Interviewer: A tyrosine on one of the target's helices meets all three binding loops of the starting nanobody. The target is an ACB domain-containing protein from leaf beetles (Chrysomelidae), possibly just one domain of it.

The target sequence is: MLFMGVYYQSEQEKKFKTACETARKLSKRTPNNEVIELYSLYKQATVGNINVAKPADEFARKKWEAWHSKRGVTVNKAKEQYVAKVKYLSGVYT

The starting nanobody is: QVQLQESGGGLVQAGGSLRLSCAASGSTLSFSLMGWYRQAPGKQREFVAISFLGLTLYAGSVKGRFTISRDNAKNTVYLQMNSLEPEDTAVYYCNVDAGLKDYWGQGTQVTVSA

Backbone model:
């Protein structure tokens, strides 16, 4: 039902925004590779598929490759994965 | 359209400190990732520090000496640089990840004398 679909998307967006605020409080002990993974999910969730050329700079390339690996994951699924990842990280790295 | 303006560079003696600022202006400025890169003469531009939603990453060469911070209300990111070494001499660039497009500042020169 269209009304229920709008309600579901509103709840998912609230969970995603809440997870973004939770991410601001994640432990500084969170490993760099986990931060880059969270970045990749964030980009897939907020922008969608990557559509920029691979950069030459080593760190920018790391970010690019991580986001590129999420190609084909839908925006809604990326938001779900982001929420789950933030919950996991907040539980493991205190 | 986003414009970035760096400030705070200059000449400092080894062991000294500088604080760089990067003010962002333009359209929507609530960015997930803001950061700093630097480029020394004859070298490739290299990563210095990023802030992603409050999480921070540092290049190994600056960890413990540099601190990135941001003031979201002012759309400003800072780089506090302590215990500066001559090897930190470079043009420092602010970078903002704005969805499909990265924005870069014009750069601010930092020169660390022995």
């Amino acid at each position: 039902m269209l009304f229920m679909g709008v309600y579901y998307q509103s709840e998912q967006e609230k969970k995603f925004k809440t997870a973004c605020e939770t991410a601001r409080k994640l432990s500084k002990r969170t490993p760099n590779n986990e931060v880059i993974e969270l970045y990749s999910l964030y980009k897939q969730a907020t922008v969608g598929n990557i559509n920029v050329a691979k950069p030459a700079d080593e760190f920018a390339r790391k970010k690019w490759e991580a986001w590129h690996s999420k190609r084909g994951v839908t925006v809604n699924k990326a938001k779900e994965q982001y929420v789950a990842k933030v919950k996991y990280l907040s539980g493991v790295y205190t | 359209q986003v414009q970035l303006q760096e400030s705070g560079g200059g000449l400092v003696q080894a062991g000294g400190s500088l604080r760089l600022s990067c003010a962002a202006s333009g359209s929507t400025l609530s960015f997930s990732l803001m950061g700093w890169y630097r480029q020394a003469p004859g070298k490739q531009r290299e990563f210095v520090a990023i802030s992603f939603l409050g999480l921070t990453l540092y290049a190994g060469s600056v960890k413990g000496r540099f601190t990135i911070s941001r003031d979201n209300a002012k759309n400003t990111v800072y780089l506090q640089m302590n215990s500066l070494e001559p090897e930190d001499t470079a043009v420092y660039y602010c970078n903002v990840d704005a969805g499909l497009k990265d924005y870069w500042g014009q750069g601010t020169q930092v020169t660390v004398s022995a």

How do they meet?

Designer: Nothing here is measured in a lab: structures are computed, and each effect is judged from the predicted interface. Numbering runs sequentially along each chain, not by an antibody scheme. That tyrosine, Tyr39, touches the binder's Leu33 in CDR1, Phe52 in CDR2 and Asp97 in CDR3. CDR2 also reaches the target's Arg24, Val35 and Phe59, while Asp97 pairs with the target's Lys43.

Interviewer: Would Leu33→Arg, Leu53→Val and Gly99→Gln together mature the binder's affinity?

Designer: No, predicted affinity erodes sharply. Originally, Leu33 rests on the target's Tyr39, Leu53 in CDR2 lies against Arg24 and Tyr42, and the backbone of Gly99 in CDR3 hydrogen-bonds to Lys43. The variant has no reliable placement, so no single change can be blamed. The starting design remains the baseline.

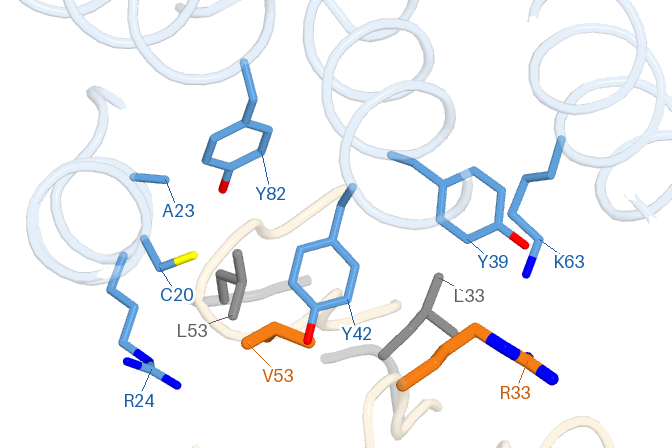
Leu53→Val and Leu33→Arg near the target's Arg24, Tyr39 and Tyr42, with old side chains gray, new ones orange and target residues blue. In every panel, a dashed line is a polar contact in that particular model; the text follows the consensus of the predictions, so the two can differ.

Interviewer: Is Gly54→Ser, in CDR2, bad news for binding?

Designer: Neither good nor bad, by the prediction. Glycine grazes the target's Arg24, and serine brushes the loop around Lys28. Neighboring contacts shift, with the binder's Leu53 gaining Val35 and Phe52 losing Leu38 and Tyr42. Gains and losses may cancel, and the change is not kept.

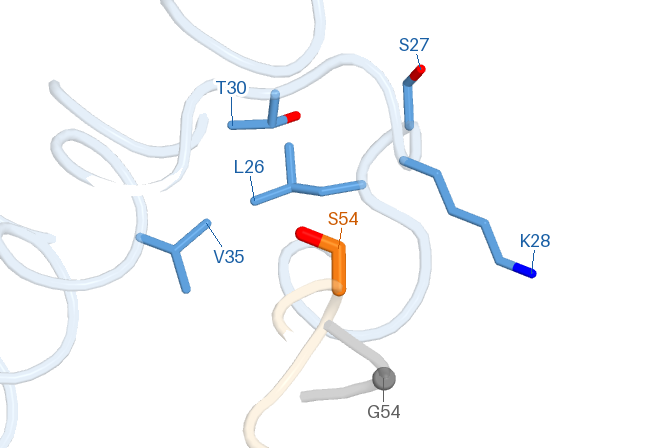
Gly54→Ser beside the target's Leu26, Ser27, Lys28 and Thr30, with the old binder laid onto the new pose.

Interviewer: Is the interaction likely to be reinforced by Phe31→Asn in CDR1?

Designer: Yes, likely reinforced. Phenylalanine has no consistent partner, whereas asparagine hydrogen-bonds to the target's Arg24 and sits against Tyr42. A small amide seems to suit this polar spot. The binder's Asp97 also gains a salt bridge to Lys63. This becomes the baseline.

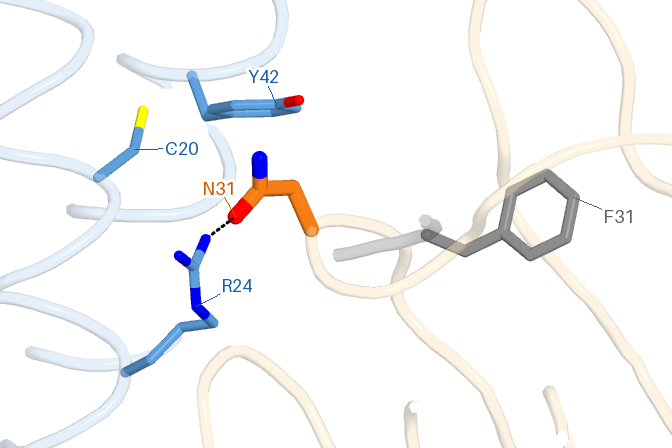
Phe31→Asn with the target's Cys20, Arg24 and Tyr42, the old binder overlaid on the new pose.

Interviewer: Do Leu53→Asp, Leu57→Arg and Ala98→Asn mature affinity?

Designer: No, they are predicted to erode it severely. In the baseline, Leu53 touches the target's Ala23 and Arg24, Leu57 in CDR2 meets Asn32, Ile36 and Phe59, and Ala98 in CDR3 skims Lys43. No dependable pose emerges afterward. Putting charges on largely nonpolar contacts could be the cause, but the changes are not separated.

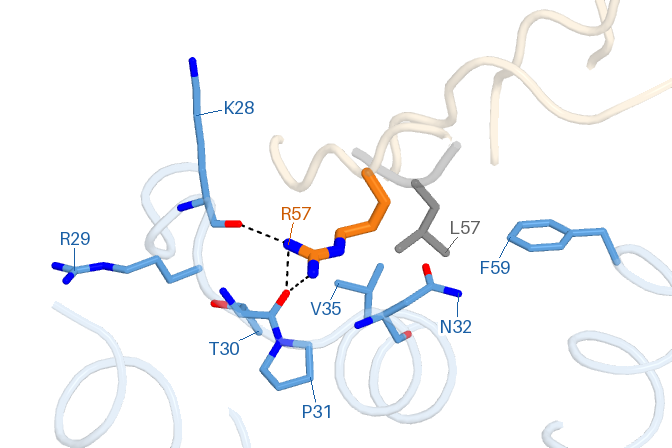
Leu57→Arg near the target's Asn32, Val35 and Phe59.

Interviewer: Are Leu33→Arg, Thr56→Gln and Asp97→Glu bad news?

Designer: Yes, very bad news for predicted binding. Arg33 gives up the target's Tyr39 and brings its positive charge close to Lys63. Glu97 keeps Tyr39 and Lys43 but loses the Lys63 salt bridge. Position 56, in CDR2, stays peripheral. Poorer charge matching around Lys63 is a plausible explanation.

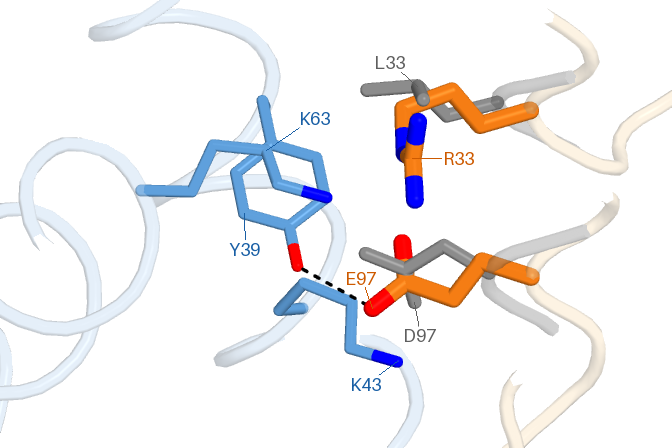
Asp97→Glu and Leu33→Arg with the target's Tyr39, Lys43 and Lys63.

Interviewer: Is Gly54→Ser likely to reinforce the interaction now that the binder has Asn31?

Designer: Yes, this time it is likely reinforced, and serine joins the baseline. Glycine's backbone hydrogen bond to the target's Lys28 disappears, and serine only brushes that loop. Elsewhere, though, the binder's Asn31 gains a hydrogen bond to the Cys20 backbone, and Leu33 reaches Phe59. The benefit may be indirect, which would explain why it depends on the surrounding sequence.

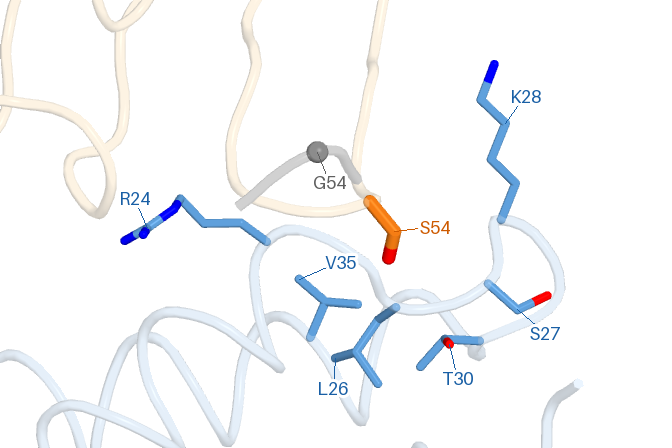
Gly54→Ser beside the target's Arg24, Leu26, Lys28 and Val35.

Interviewer: Would Asn31→Glu, Phe52→Trp and Leu57→Phe count as affinity-maturing?

Designer: No, modelled affinity falls steeply. Glu31 forms a salt bridge with the target's Arg24, but loses the Cys20 backbone bond and approaches the like-charged Glu21. Trp52 adds Leu38 and Tyr42, and Phe57 adds Asn32, while the binder's Leu33 loses Phe59 and Lys63. Larger rings touching more of the target do not rescue this combination.

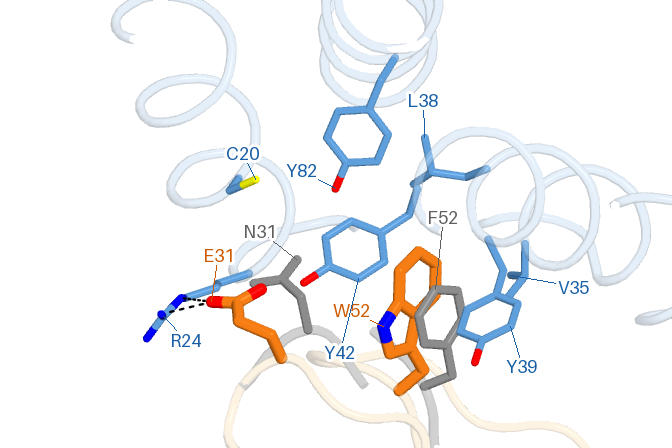
Asn31→Glu and Phe52→Trp with the target's Cys20, Arg24, Leu38, Tyr39 and Tyr42.

Interviewer: Do Asn31→Tyr, Leu55→Trp and Asp102→Glu spell bad news?

Designer: Yes, binding is expected to be far weaker. Tyr31 trades the hydrogen bonds to the target's Cys20 and Arg24 for one to Glu21. Trp55 in CDR2 meets Asn32 and Val35, just as leucine does. Glu102 in CDR3 gains a salt bridge to Lys63, yet the set still loses.

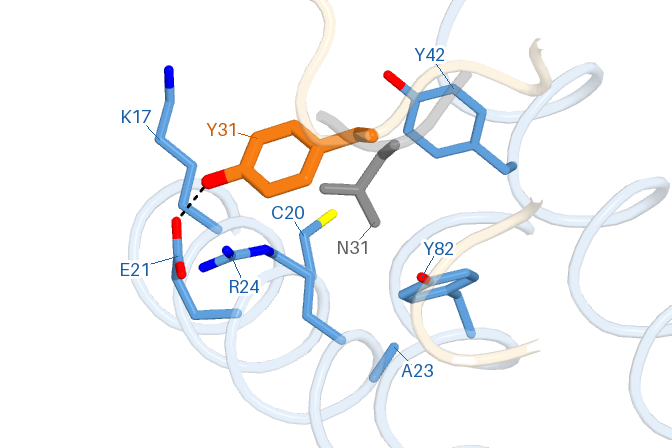
Asn31→Tyr near the target's Cys20, Glu21, Arg24 and Tyr42.

Interviewer: Is Asn31→Tyr alone likely to reinforce the interaction?

Designer: No, it is likely undermined, and badly. The same exchange of hydrogen bonds occurs, so this change is enough by itself for a large loss. The ring still touches the target's Cys20, Arg24 and Tyr42, which suggests that filling the space cannot replace asparagine's bonds.

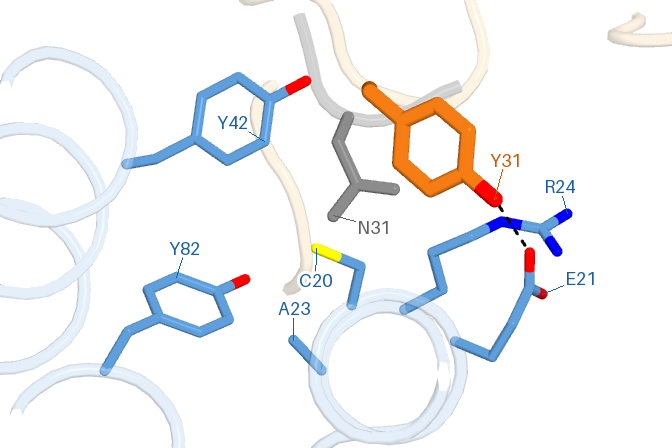
Asn31→Tyr on its own, with the target's Cys20, Glu21, Arg24 and Tyr42.

Interviewer: Does Leu33→Gly mature affinity?

Designer: No, computed affinity erodes greatly. Leucine lies against the target's Phe59 and Lys63, and glycine holds on to nothing. The binder's Asn31 also loses Arg24. Leucine's nonpolar bulk probably both fills the interface and steadies CDR1.

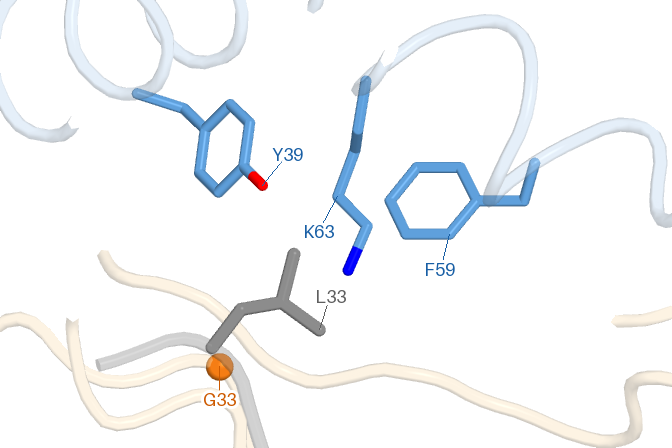
Leu33→Gly with the target's Tyr39, Phe59 and Lys63.

Interviewer: Is Asn31→Leu bad news?

Designer: Yes, the predicted loss is large. Leucine is close to asparagine in size, but its side chain cannot hydrogen-bond, and only a glancing contact with the target's Arg24 remains. That points to the amide's chemistry as what matters.

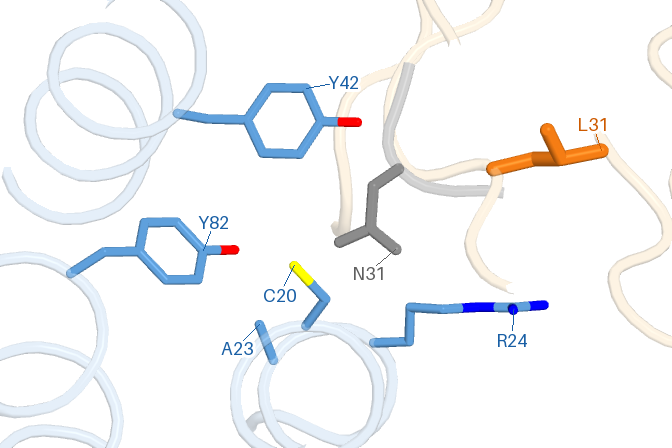
Asn31→Leu near the target's Cys20, Arg24 and Tyr42.

Interviewer: Are Thr28→Asp, Ser32→Glu and Leu100→Ala likely to reinforce the interaction?

Designer: Yes, likely reinforced, and all enter the baseline. In CDR1, position 28 has no lasting contact either way, while Glu32 reaches and hydrogen-bonds to the target's Tyr42, which serine does not. In CDR3, Ala100 gives up leucine's firm contact with Val47. The new bond is an attractive explanation, and added negative charge may suit a site rich in lysine and arginine, but no change is isolated.

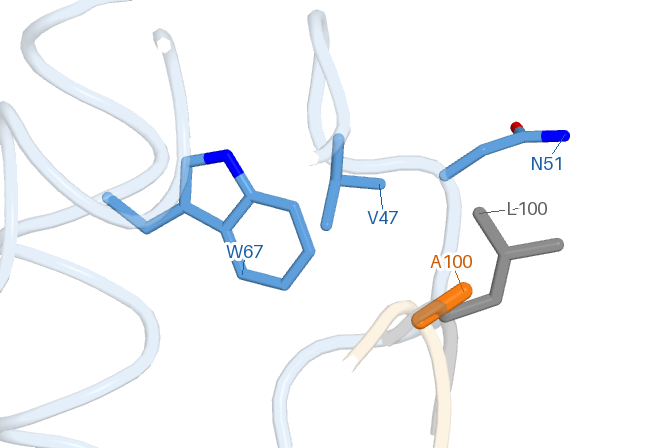
Leu100→Ala with the target's Val47, Asn51 and Trp67.

Interviewer: Would the reversal Asn31→Phe mature affinity?

Designer: No, predicted affinity plainly erodes. Phenylalanine leans on the target's Arg24, but the hydrogen bonds vanish, along with the Cys20 and Tyr42 contacts. That again suggests a need for the amide.

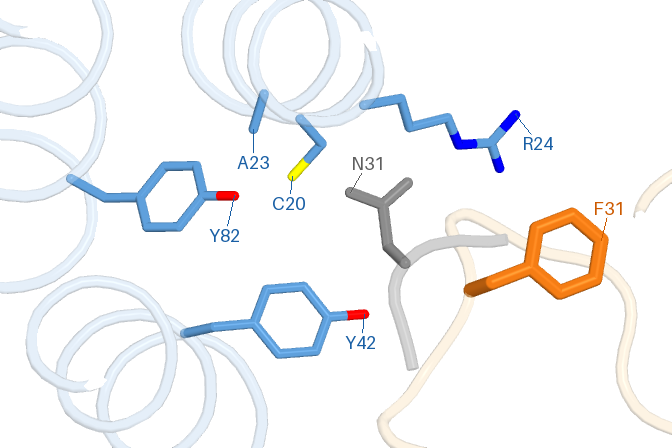
Asn31→Phe near the target's Cys20, Arg24 and Tyr42.

Interviewer: Is Asp97→Arg bad news?

Designer: Yes, modelled binding is far worse. Aspartate hydrogen-bonds to the target's Tyr39 and forms salt bridges with Lys43 and Lys63. Arginine offers only a backbone bond to Lys43 and puts a positive charge beside Lys63. Attraction has probably turned into repulsion.

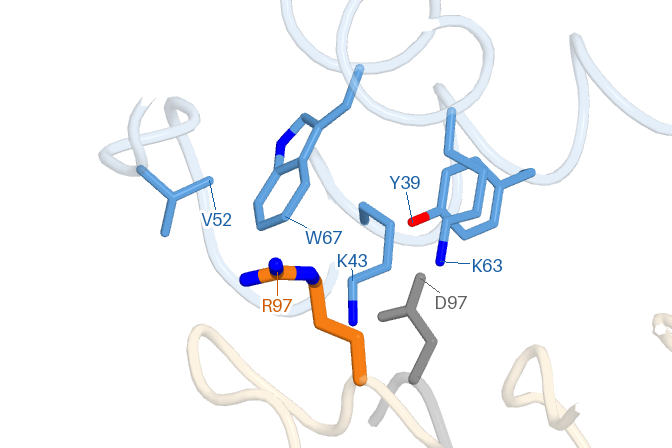
Asp97→Arg with the target's Tyr39, Lys43 and Lys63.

Interviewer: Is Ala100→Ser likely to reinforce the interaction?

Designer: No, it is likely undermined. Both residues only skim the target's Val47, Val52 and Trp67, so local contacts do not explain the loss. Farther off, the binder's framework residues Tyr37 and Phe47 lose the target's Asp57 and Phe59, respectively.

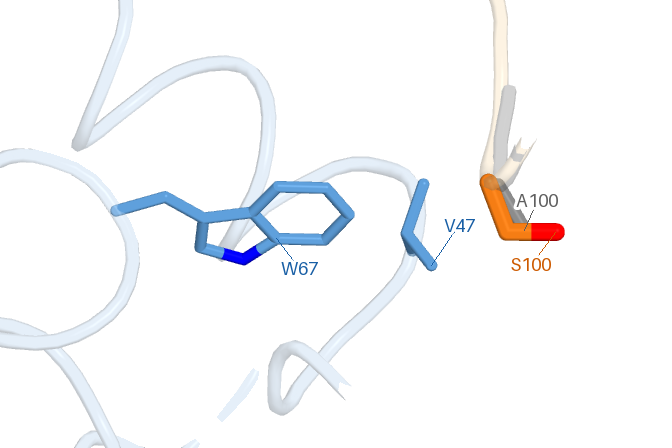
Ala100→Ser beside the target's Val47 and Trp67.

Interviewer: Do Leu55→Phe, Ala98→Ile and Asp102→Arg mature affinity?

Designer: No, expected affinity drops heavily. Phe55 adds the target's Phe59 to its contacts, while the binder's Phe47 loses it. Ile98 only skims Lys43, as alanine does, and Arg102 loses aspartate's faint contact with Lys63. Crowding at Phe59 or the charge reversal could be responsible.

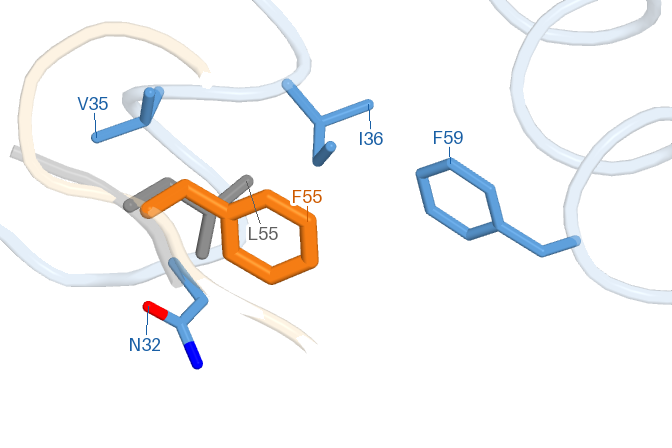
Leu55→Phe with the target's Asn32, Val35, Ile36 and Phe59.

Interviewer: Which design comes out best overall?

Designer: The one carrying Thr28→Asp, Phe31→Asn, Ser32→Glu, Gly54→Ser and Leu100→Ala. It is predicted to bind far better than the starting design, with a confidently modelled interface.

Its sequence is: QVQLQESGGGLVQAGGSLRLSCAASGSDLSNELMGWYRQAPGKQREFVAISFLSLTLYAGSVKGRFTISRDNAKNTVYLQMNSLEPEDTAVYYCNVDAGAKDYWGQGTQVTVSA

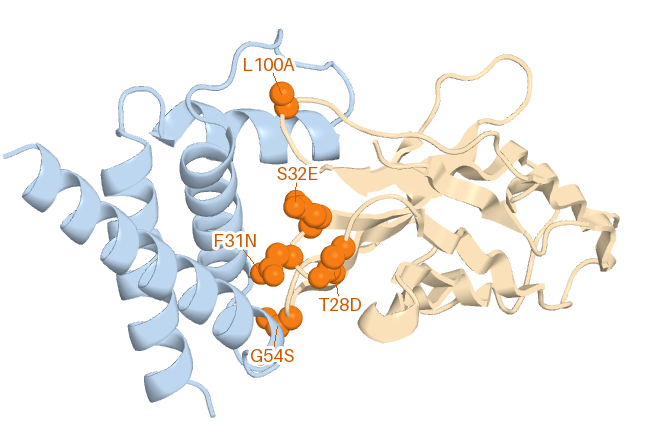
The whole final complex, with the target pale blue, the binder pale orange and side chains that differ from the start as orange spheres.

Interviewer: What does this target want from a binder?

Designer: The predictions favor a small amide at binder position 31, bonding to the target's Cys20 backbone and Arg24. They favor leucine at 33, against Tyr39, Phe59 and Lys63, and aspartate at 97, between Tyr39, Lys43 and Lys63. In the best design, the binder's nonpolar Phe47, Ile50, Phe52, Leu53, Leu55 and Leu57 cover the surface around the target's Val35, Tyr39 and Phe59. Serine at 54 helps once Asn31 is present, and Glu32 belongs to a favored set with Asp28 and Ala100.

The predictions argue against aromatic or nonpolar residues at 31, glycine at 33, serine at 100 and positive charge near the target's Lys63. Charges or bigger rings in place of CDR2's nonpolar residues also fare poorly, though that evidence comes only from combined changes.